# A nanobody against a helicase-associated domain

The surface this nanobody covers is mostly helical, with an adjoining loop, and it mixes aromatic and aliphatic side chains with charged ones. It belongs to a helicase-associated domain-containing protein from Sinomonas, and the sequence used may be just one domain of that protein. All structures and binding outcomes here are inferred by computation, not measured.

Target sequence: MDEVMRQRMAREITGLPEPKQPEDQFARILHALADFHERHDRVPEWNAEEASESWLGAWLEAQRAAERSGTLPESRSRMIEEILGAHWA

Starting nanobody: EVQLVESGGGLVQPGGSLRLSCAASGFTSGLSAAAWFRQAPGKEREFVAESLRNEESYYGASVVGRFTMSRDDSKNTVYLQMNSLRAEDTAVYYCAAISIDDDGYFEAYWGQGTLVTVSS

The two are predicted to dock like this:
């Protein structure tokens, strides 16, 4: 199981030859956001009943707050924009 | 099984400081992010701070410049240093984290919360 899981994760996370850093972790959260958005046709709500939706919604609000305050790295802003569109903040 | 336990809350006067701790246990190596949230009486839960591993922290607009988040990976502990506290900072503070699971991709884990009261 561990070996198979590691190979699956490598394929899903990286199409690149080098190992990933914190950007891979950010991309995994973005994938969860994109999946939620596709399934529900809305963004997750941070005060939702379900813990995973609540966390994801709060995470998104954190990205919005960082973008509005000018502290969100441009590369991360562009990744979110690719998923949610130009007016995501 | 991951468990997060917050501590360090209490009663403090306006302008004072507190340091919250969140000790994590039961995780393997999948703790990708940690965050602090708070819920004030009669209000909805609010984002406070977030730290991705090996990254600078992000803060909510109401706390930026006053709160500092840090991590001690050797102790599996995250901290929230709260300075220049105001009455509006009164809330139950929760730490939150994500972990990667088999086919679930990620799961969120919550602490039980620690109460911070800012009152004169």
């Amino acid at each position: 199981m561990d070996e198979v899981m590691r190979q699956r994760m490598a394929r899903e996370i990286t199409g690149l030859p080098e190992p990933k850093q914190p950007e891979d972790q950010f991309a995994r959260i973005l994938h969860a956001l994109a999946d939620f958005h596709e399934r529900h046709d809305r963004v997750p709500e941070w005060n939702a009943e379900e813990a995973s939706e609540s966390w994801l919604g709060a995470w998104l609000e954190a990205q919005r707050a960082a973008e509005r305050s000018g502290t969100l790295p441009e590369s991360r802003s562009r990744m979110i924009e690719e998923i949610l569109g130009a007016h995501w903040a | 099984e991951v468990q997060l336990v917050e501590s360090g809350g209490g009663l403090v006067q306006p302008g004072g400081s507190l340091r919250l701790s969140c000790a994590a246990s039961g995780f393997t190596s999948g703790l990708s992010a940690a965050a602090w949230f708070r819920q004030a009486p009669g209000k909805e839960r609010e984002f406070v701070a977030e730290s991705l591993r090996n990254e600078e922290s992000y803060y909510g607009a109401s706390v930026v410049g006053r709160f500092t988040m840090s991590r001690d990976d050797s102790k599996n502990t995250v901290y929230l240093q709260m300075n220049s506290l105001r009455a509006e900072d009164t809330a139950v503070y929760y730490c939150a984290a994500i972990s990667i699971d088999d086919d679930g991709y990620f799961e969120a884990y919550w602490g039980q919360g620690t109460l911070v009261t800012v009152s004169s």

Residues are numbered sequentially along each chain, with no antibody numbering scheme. At the start, the binder's CDR3 lies across the target's Arg28, Ala32, Ser52 and Trp55, while CDR2 reaches Ile29, Trp59 and Arg76. CDR1 and the framework also touch the target. Each candidate is made from, and compared with, the best design so far, called the parent. Mutations always refer to the binder.

## The CDR loops along the helical face

What does G104D do in CDR3, where the binder's Gly104 has no steady contact with the target?

Result: The candidate is about as good a predicted binder as the parent, which stays. Asp104 forms a salt bridge with the target's Arg28, but the cost of stripping water from both charges may cancel the benefit.

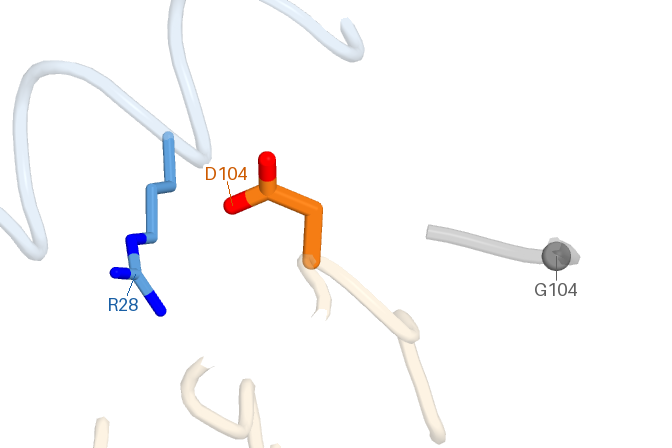
G104D beside the target's Arg28, with the old side chain in gray, the new one in orange and target residues in blue. Only one of the repeated predictions is pictured each time, with dashes for its possible hydrogen bonds; only those that persist from model to model count as bonds in the text.

How does S32Y fare in CDR1, where the binder's Ser32 only grazes the target's Gln25?

Result: This is a poorer predicted binder, and it is set aside. The model cannot place it confidently on the target, perhaps because a rigid aromatic ring fits badly here.

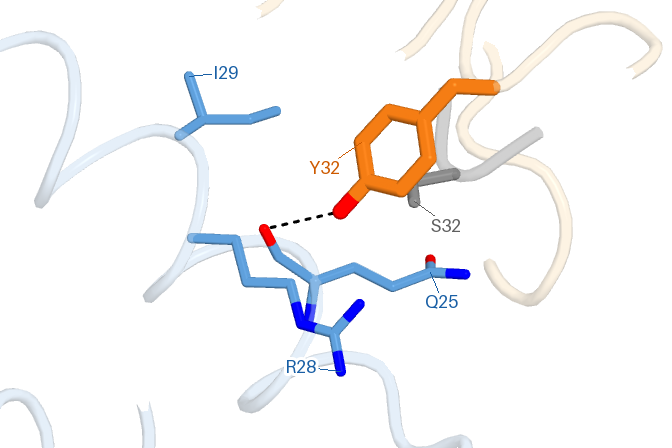
S32Y with the target's Gln25, Arg28 and Ile29.

What follows from combining S32P, E50D and Y105F? The binder's Ser32 brushes the target's Gln25, Glu50 in CDR2 rests on the target's Trp59, and Tyr105 in CDR3 has no lasting contact.

Result: The combination makes a poorer predicted binder, with no reliable pose, and is dropped. Proline may constrain CDR1, or the shorter aspartate may fall short of the tryptophan, but the effects cannot be separated.

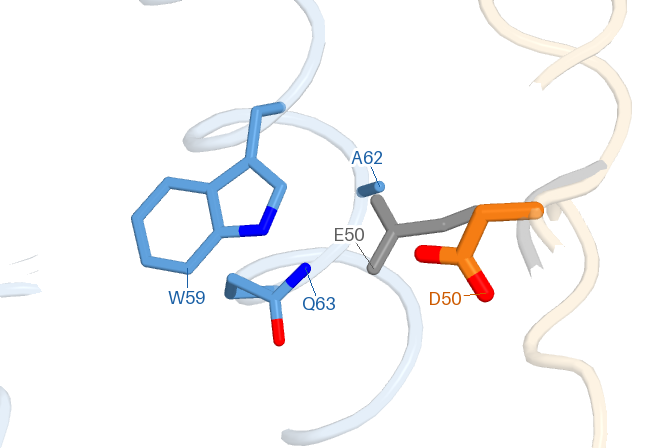
E50D, overlaid on the parent's pose, with the target's Trp59, Ala62 and Gln63.

What about Y58F and Y59S in CDR2, together with D102N in CDR3? Of these binder residues, only Tyr58 steadily touches the target, at Ala66.

Result: Predicted binding is essentially unchanged, so the parent stays. The pose shifts: Phe58 meets the target's Ala66 and Leu72, and the binder's Glu50 gains a salt bridge to the target's Arg76. Ser59 and Asn102 still find no steady partner.

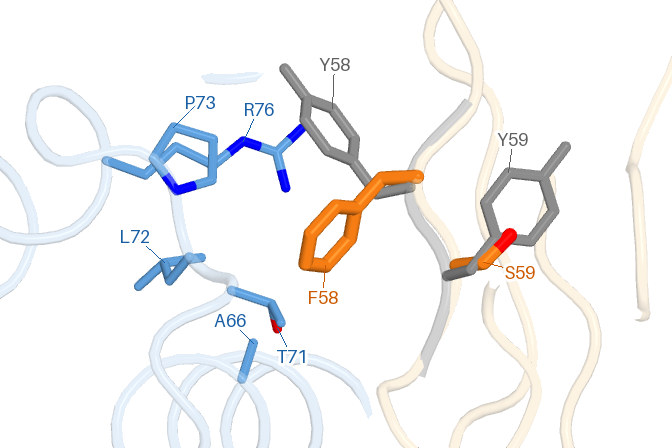
Y58F and Y59S with the target's Ala66, Leu72 and Arg76.

What is the effect of I100L, given that Ile100 in CDR3 lies against the target's Arg28?

Result: As a predicted binder, the candidate is level with the parent and is not kept. Leu100 touches the target's Ile29 as well as Arg28. Either hydrophobic isomer seems able to cover the nonpolar stem of the arginine.

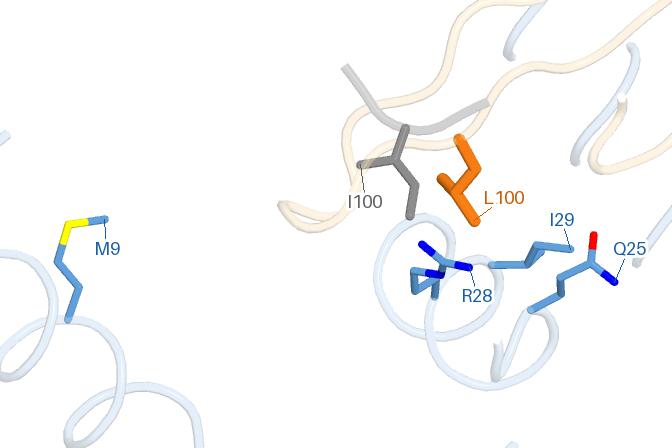
I100L with the target's Gln25, Arg28 and Ile29.

How does CDR2 respond to E50Y, N54I and E55R? The binder's Glu50 contacts the target's Trp59, Asn54 has no stable partner, and Glu55 forms a salt bridge with the target's Arg76.

Result: A poorer predicted binder emerges, its placement uncertain, and the parent stays. E55R puts a positive charge where an acid faced arginine. Repulsion is a plausible cause, although the other mutations may contribute.

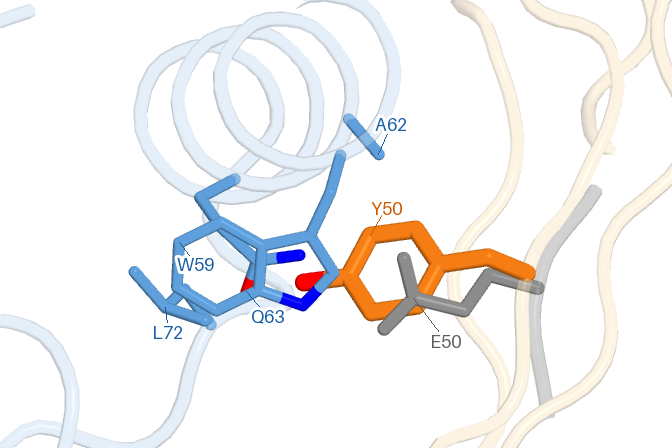
E50Y, overlaid on the parent's pose, with the target's Trp59, Ala62, Gln63 and Leu72.

## CDR3 over the target's Arg28, Ser52 and Trp55

What happens with A108L, where the binder's Ala108 sits against the target's Ser52 and Trp55?

Result: Leucine gives a poorer predicted binder and is not adopted. No dependable pose is found, which suggests that the larger side chain lacks room against the helix.

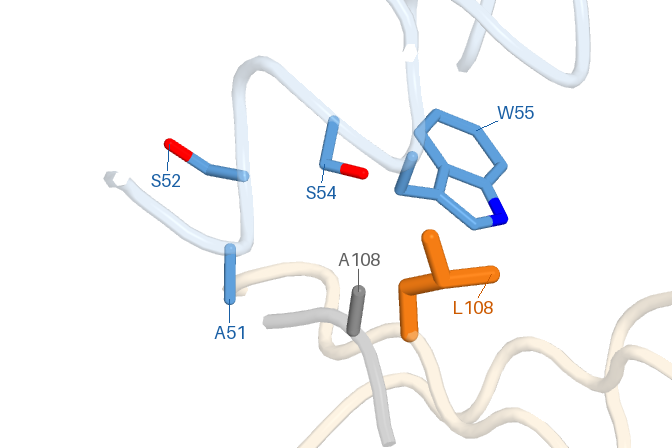
A108L with the target's Ala51, Ser52, Ser54 and Trp55.

How does I100P play out, replacing the isoleucine that rests on the target's Arg28?

Result: The candidate is a poorer predicted binder, with no well-defined pose, and is discarded. Leucine is tolerated here, so the likely problem is proline's short reach or its restriction of the CDR3 backbone.

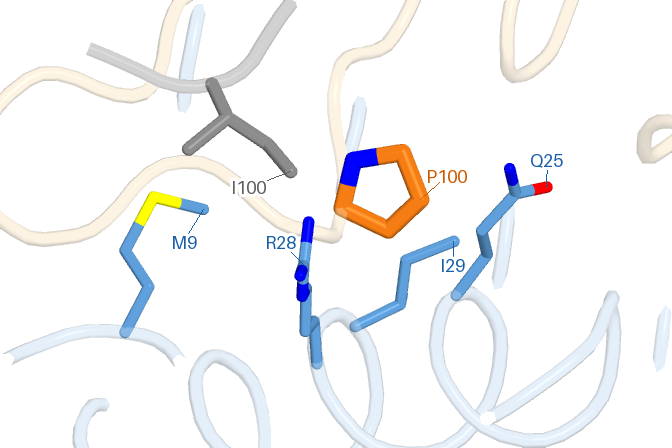
I100P, overlaid on the parent's pose, with the target's Gln25, Arg28 and Ile29.

What does A108G do, removing the methyl group that touches the target's Ser52 and Trp55?

Result: This candidate is a better predicted binder and becomes the parent. Gly108 only skims the target's Ala51 and Ser52, but contacts change elsewhere. The binder's Ala34 gains a backbone hydrogen bond to the target's Trp55, and its Tyr58 gains a hydrogen bond to the target's Gln63. The binder's Glu50 now touches the target's Ala58, while its Phe37 no longer does. Losing the methyl probably lets the nanobody settle more comfortably against the helix.

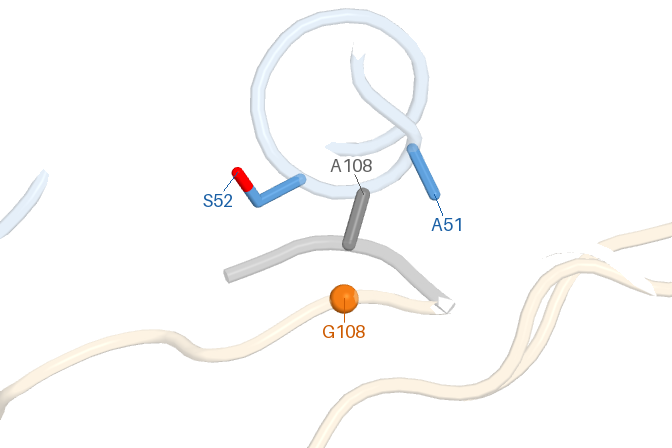
A108G with the target's Ala51 and Ser52.

What comes of G108P, now that the binder's Gly108 lies lightly against the target's Ala51 and Ser52?

Result: Proline makes a far poorer predicted binder, which cannot be placed with confidence, so glycine stays. The ring adds bulk and removes backbone freedom, and either could disturb the fit.

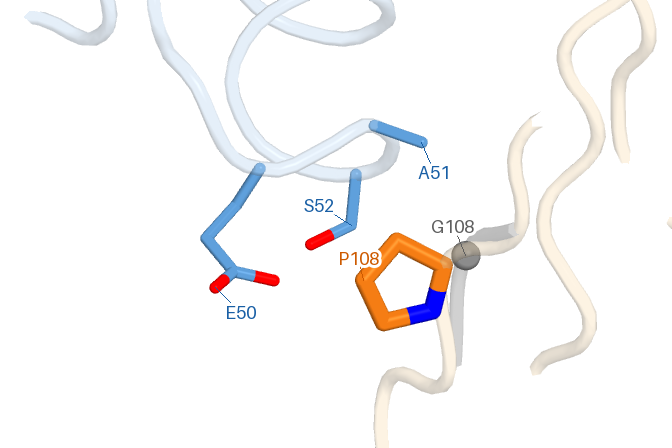
G108P, overlaid on the parent's pose, with the target's Glu50, Ala51 and Ser52.

And G108F, which replaces the same lightly touching glycine with an aromatic residue?

Result: It is a much poorer predicted binder and is dropped. The pose becomes uncertain. Phenylalanine can pair well with tryptophan, but there seems to be no space for it beside the target's Trp55.

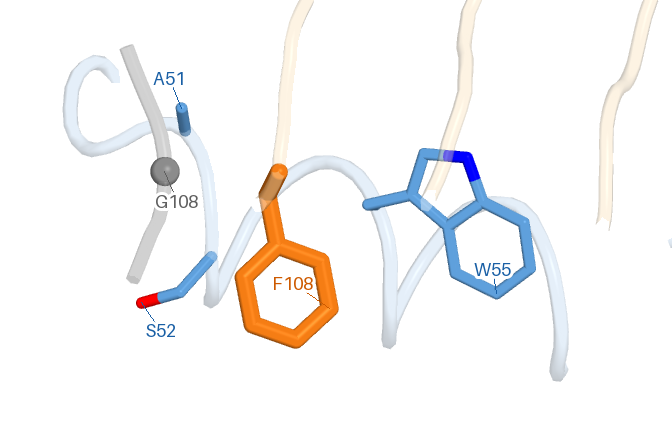
G108F with the target's Ala51, Ser52 and Trp55.

How does G108I fare at this spot by the target's Ala51 and Ser52?

Result: The candidate, a far poorer predicted binder with no trustworthy pose, is rejected. Isoleucine branches right next to the backbone, where room appears scarce.

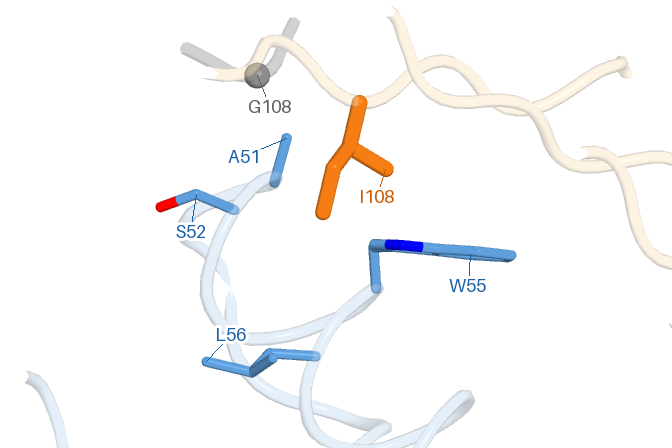
G108I with the target's Ala51, Ser52, Trp55 and Leu56.

What does G108D do, bringing a charge to the glycine's slight contact with those two target residues?

Result: Aspartate also yields a much poorer predicted binder without a settled pose, and Gly108 remains. The target's nearby Glu49, Glu50 and Glu53 may repel it, but uncharged replacements fare badly too, so crowding is the simpler shared explanation.

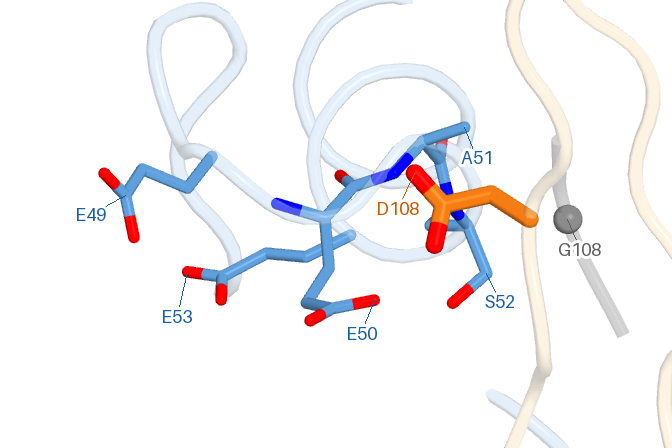
G108D, overlaid on the parent's pose, with the target's Glu49, Glu50, Ala51, Ser52 and Glu53.

## Around the target's Gln25, Ile29 and Trp55

What is the effect of L52V in CDR2, where the parent's Leu52 contacts the target's Gln25, Ile29 and Trp55?

Result: Valine gives a better predicted binder, and this is the new parent. Val52 keeps the same partners. The binder's Tyr58 gains contact with the target's Ala65 but loses its hydrogen bond to Gln63, and the binder's Glu50 leaves the target's Ala58. These contacts do not clearly explain the gain, though a compact side chain may fit the hydrophobic patch more easily.

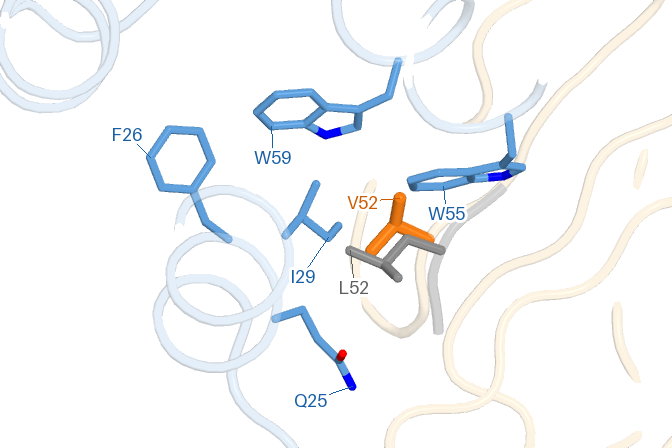
L52V with the target's Gln25, Phe26, Ile29, Trp55 and Trp59.

How does A33G fare in CDR1, where the binder's Ala33 rests on the target's Trp55?

Result: The candidate is neither a better nor a poorer predicted binder, and alanine stays. Gly33 hardly reaches the tryptophan, but other changes may compensate. The binder's Glu50 and Ile98 pick up the target's Ala58 and Ser52, respectively, and its Ile100 gains a backbone hydrogen bond to the target's Arg28. The binder's Trp110 loses touch with the target's Glu50.

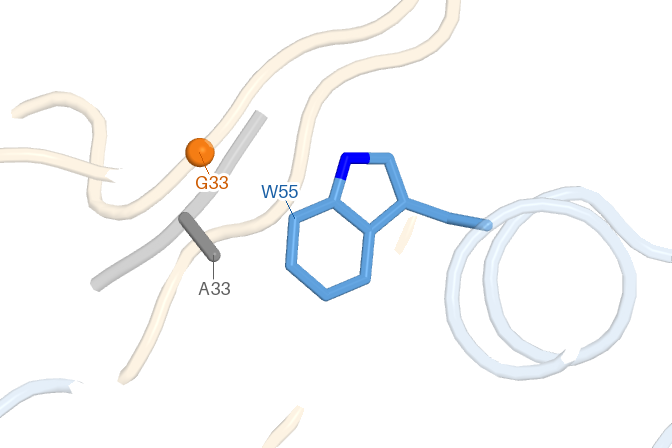
A33G with the target's Trp55.

What if A33G comes with A35P and N54H? The parent's Ala33 and Ala35 in CDR1 both touch the target's Trp55, and its Asn54 in CDR2 touches the target's Pro22.

Result: This is a far poorer predicted binder, with an unresolved pose, and it is not carried forward. A33G alone is neutral, which points to the other mutations or to the combination. Proline could distort the backbone beside the tryptophan, but its effect is not isolated.

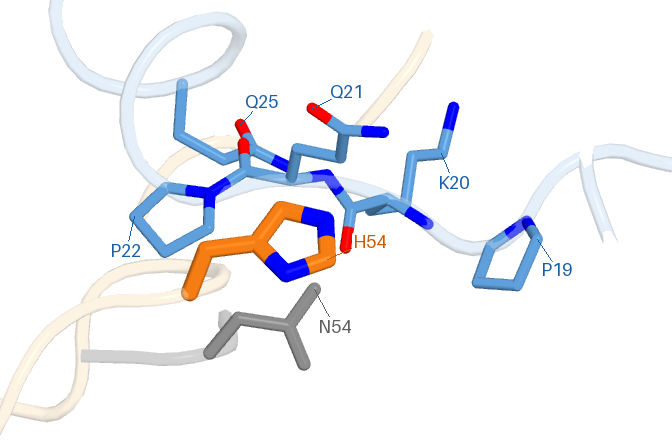
N54H, overlaid on the parent's pose, with the target's Lys20, Gln21, Pro22 and Gln25.

What does A33V do to the contact between the binder's Ala33 and the target's Trp55?

Result: The outcome is a much poorer predicted binder, so the parent stays. Val33 loses the tryptophan and only brushes the target's Gln25. The binder's Phe37 and Tyr58 also lose the target's Trp46 and Ala65, respectively. Since glycine and alanine both fit, valine's branched side chain probably pushes the surfaces out of register.

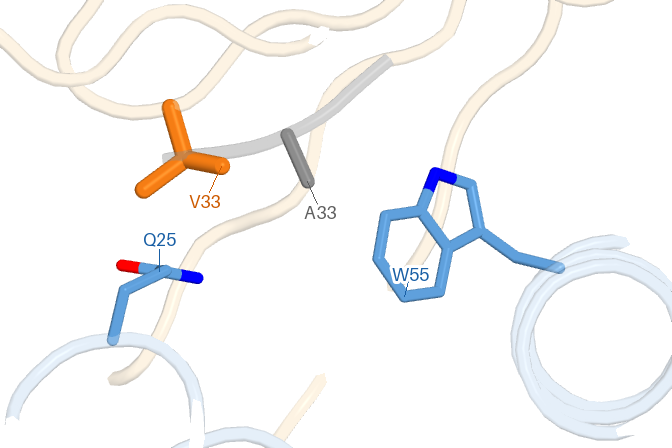
A33V with the target's Gln25 and Trp55.

What follows from S32L in CDR1 with I100F and F106Y in CDR3? The binder's Ser32 grazes the target's Gln25, Ile100 lies on the target's Arg28, and Phe106 contacts the target's Ala32, Ser52 and Trp55.

Result: Together they make a better predicted binder, and all three are kept. Leu32 sits more fully against the target's Gln25, and Phe100 covers the target's Arg28 and Ile29. Tyr106 keeps the target's Ala32 and Ser52, gives up Trp55, and hydrogen-bonds to the target's Asp35. The binder's Ile98 gains the target's Ser52, while its Trp110 loses the target's Glu50. Broader packing and a hydroxyl suited to a carboxylate could both help, but no single mutation can be credited.

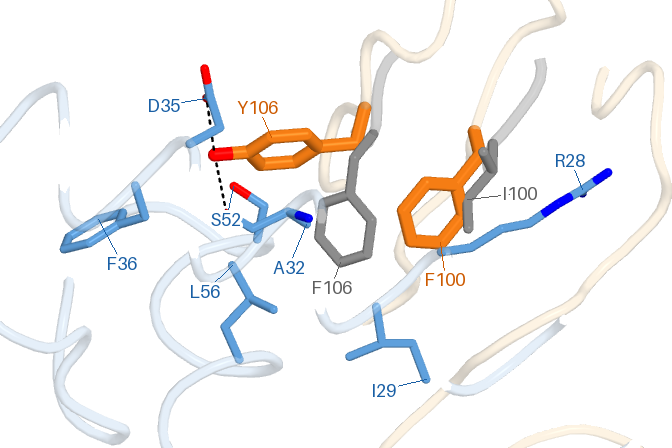
F106Y and I100F with the target's Arg28, Ile29, Ala32, Asp35 and Ser52.

## The complex as a whole

That candidate is the best overall, carrying S32L, L52V, I100F, F106Y and A108G. It is a far better predicted binder than the starting nanobody, and its interface is modelled with confidence.

Final sequence: EVQLVESGGGLVQPGGSLRLSCAASGFTSGLLAAAWFRQAPGKEREFVAESVRNEESYYGASVVGRFTMSRDDSKNTVYLQMNSLRAEDTAVYYCAAISFDDDGYYEGYWGQGTLVTVSS

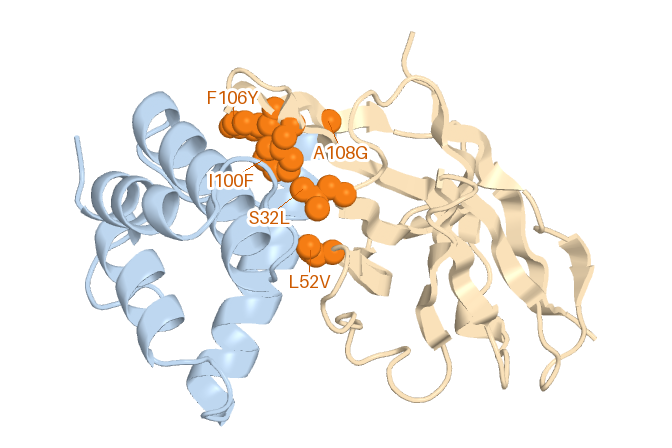
The final complex, with the target in pale blue, the binder in pale orange and the side chains that differ from the start as orange spheres.

## What this target wants from a binder

The predictions favor a close, hydrophobic fit around the target's Trp55, supplied by the binder's Ala33, Val52 and Ile98, with a backbone hydrogen bond from Ala34. Small residues matter most: glycine at binder position 108, alanine or glycine at 33, and valine over leucine at 52.

Along the target's helix from Gln25 to Asp35, the favored set is the binder's Leu32, Phe100 and Tyr106, which is supported only as a group. The best model also retains the salt bridge from the binder's Glu55 to the target's Arg76, and the binder's Tyr58 against the target's Glu61, Ala62 and Ala65. The framework residues Phe37, Phe47 and Trp110 provide aromatic cover from the target's Trp46 to Ala58, though they are never varied here.

The predictions argue against anything larger than alanine at binder position 108, valine at 33, tyrosine at 32 and proline at 100. Reversing the charge at binder position 55 and placing proline in CDR1 are suspect, but appear only in combinations. An added salt bridge to the target's Arg28 brings no predicted gain, so a design here is better judged by its overall fit than by any one new contact.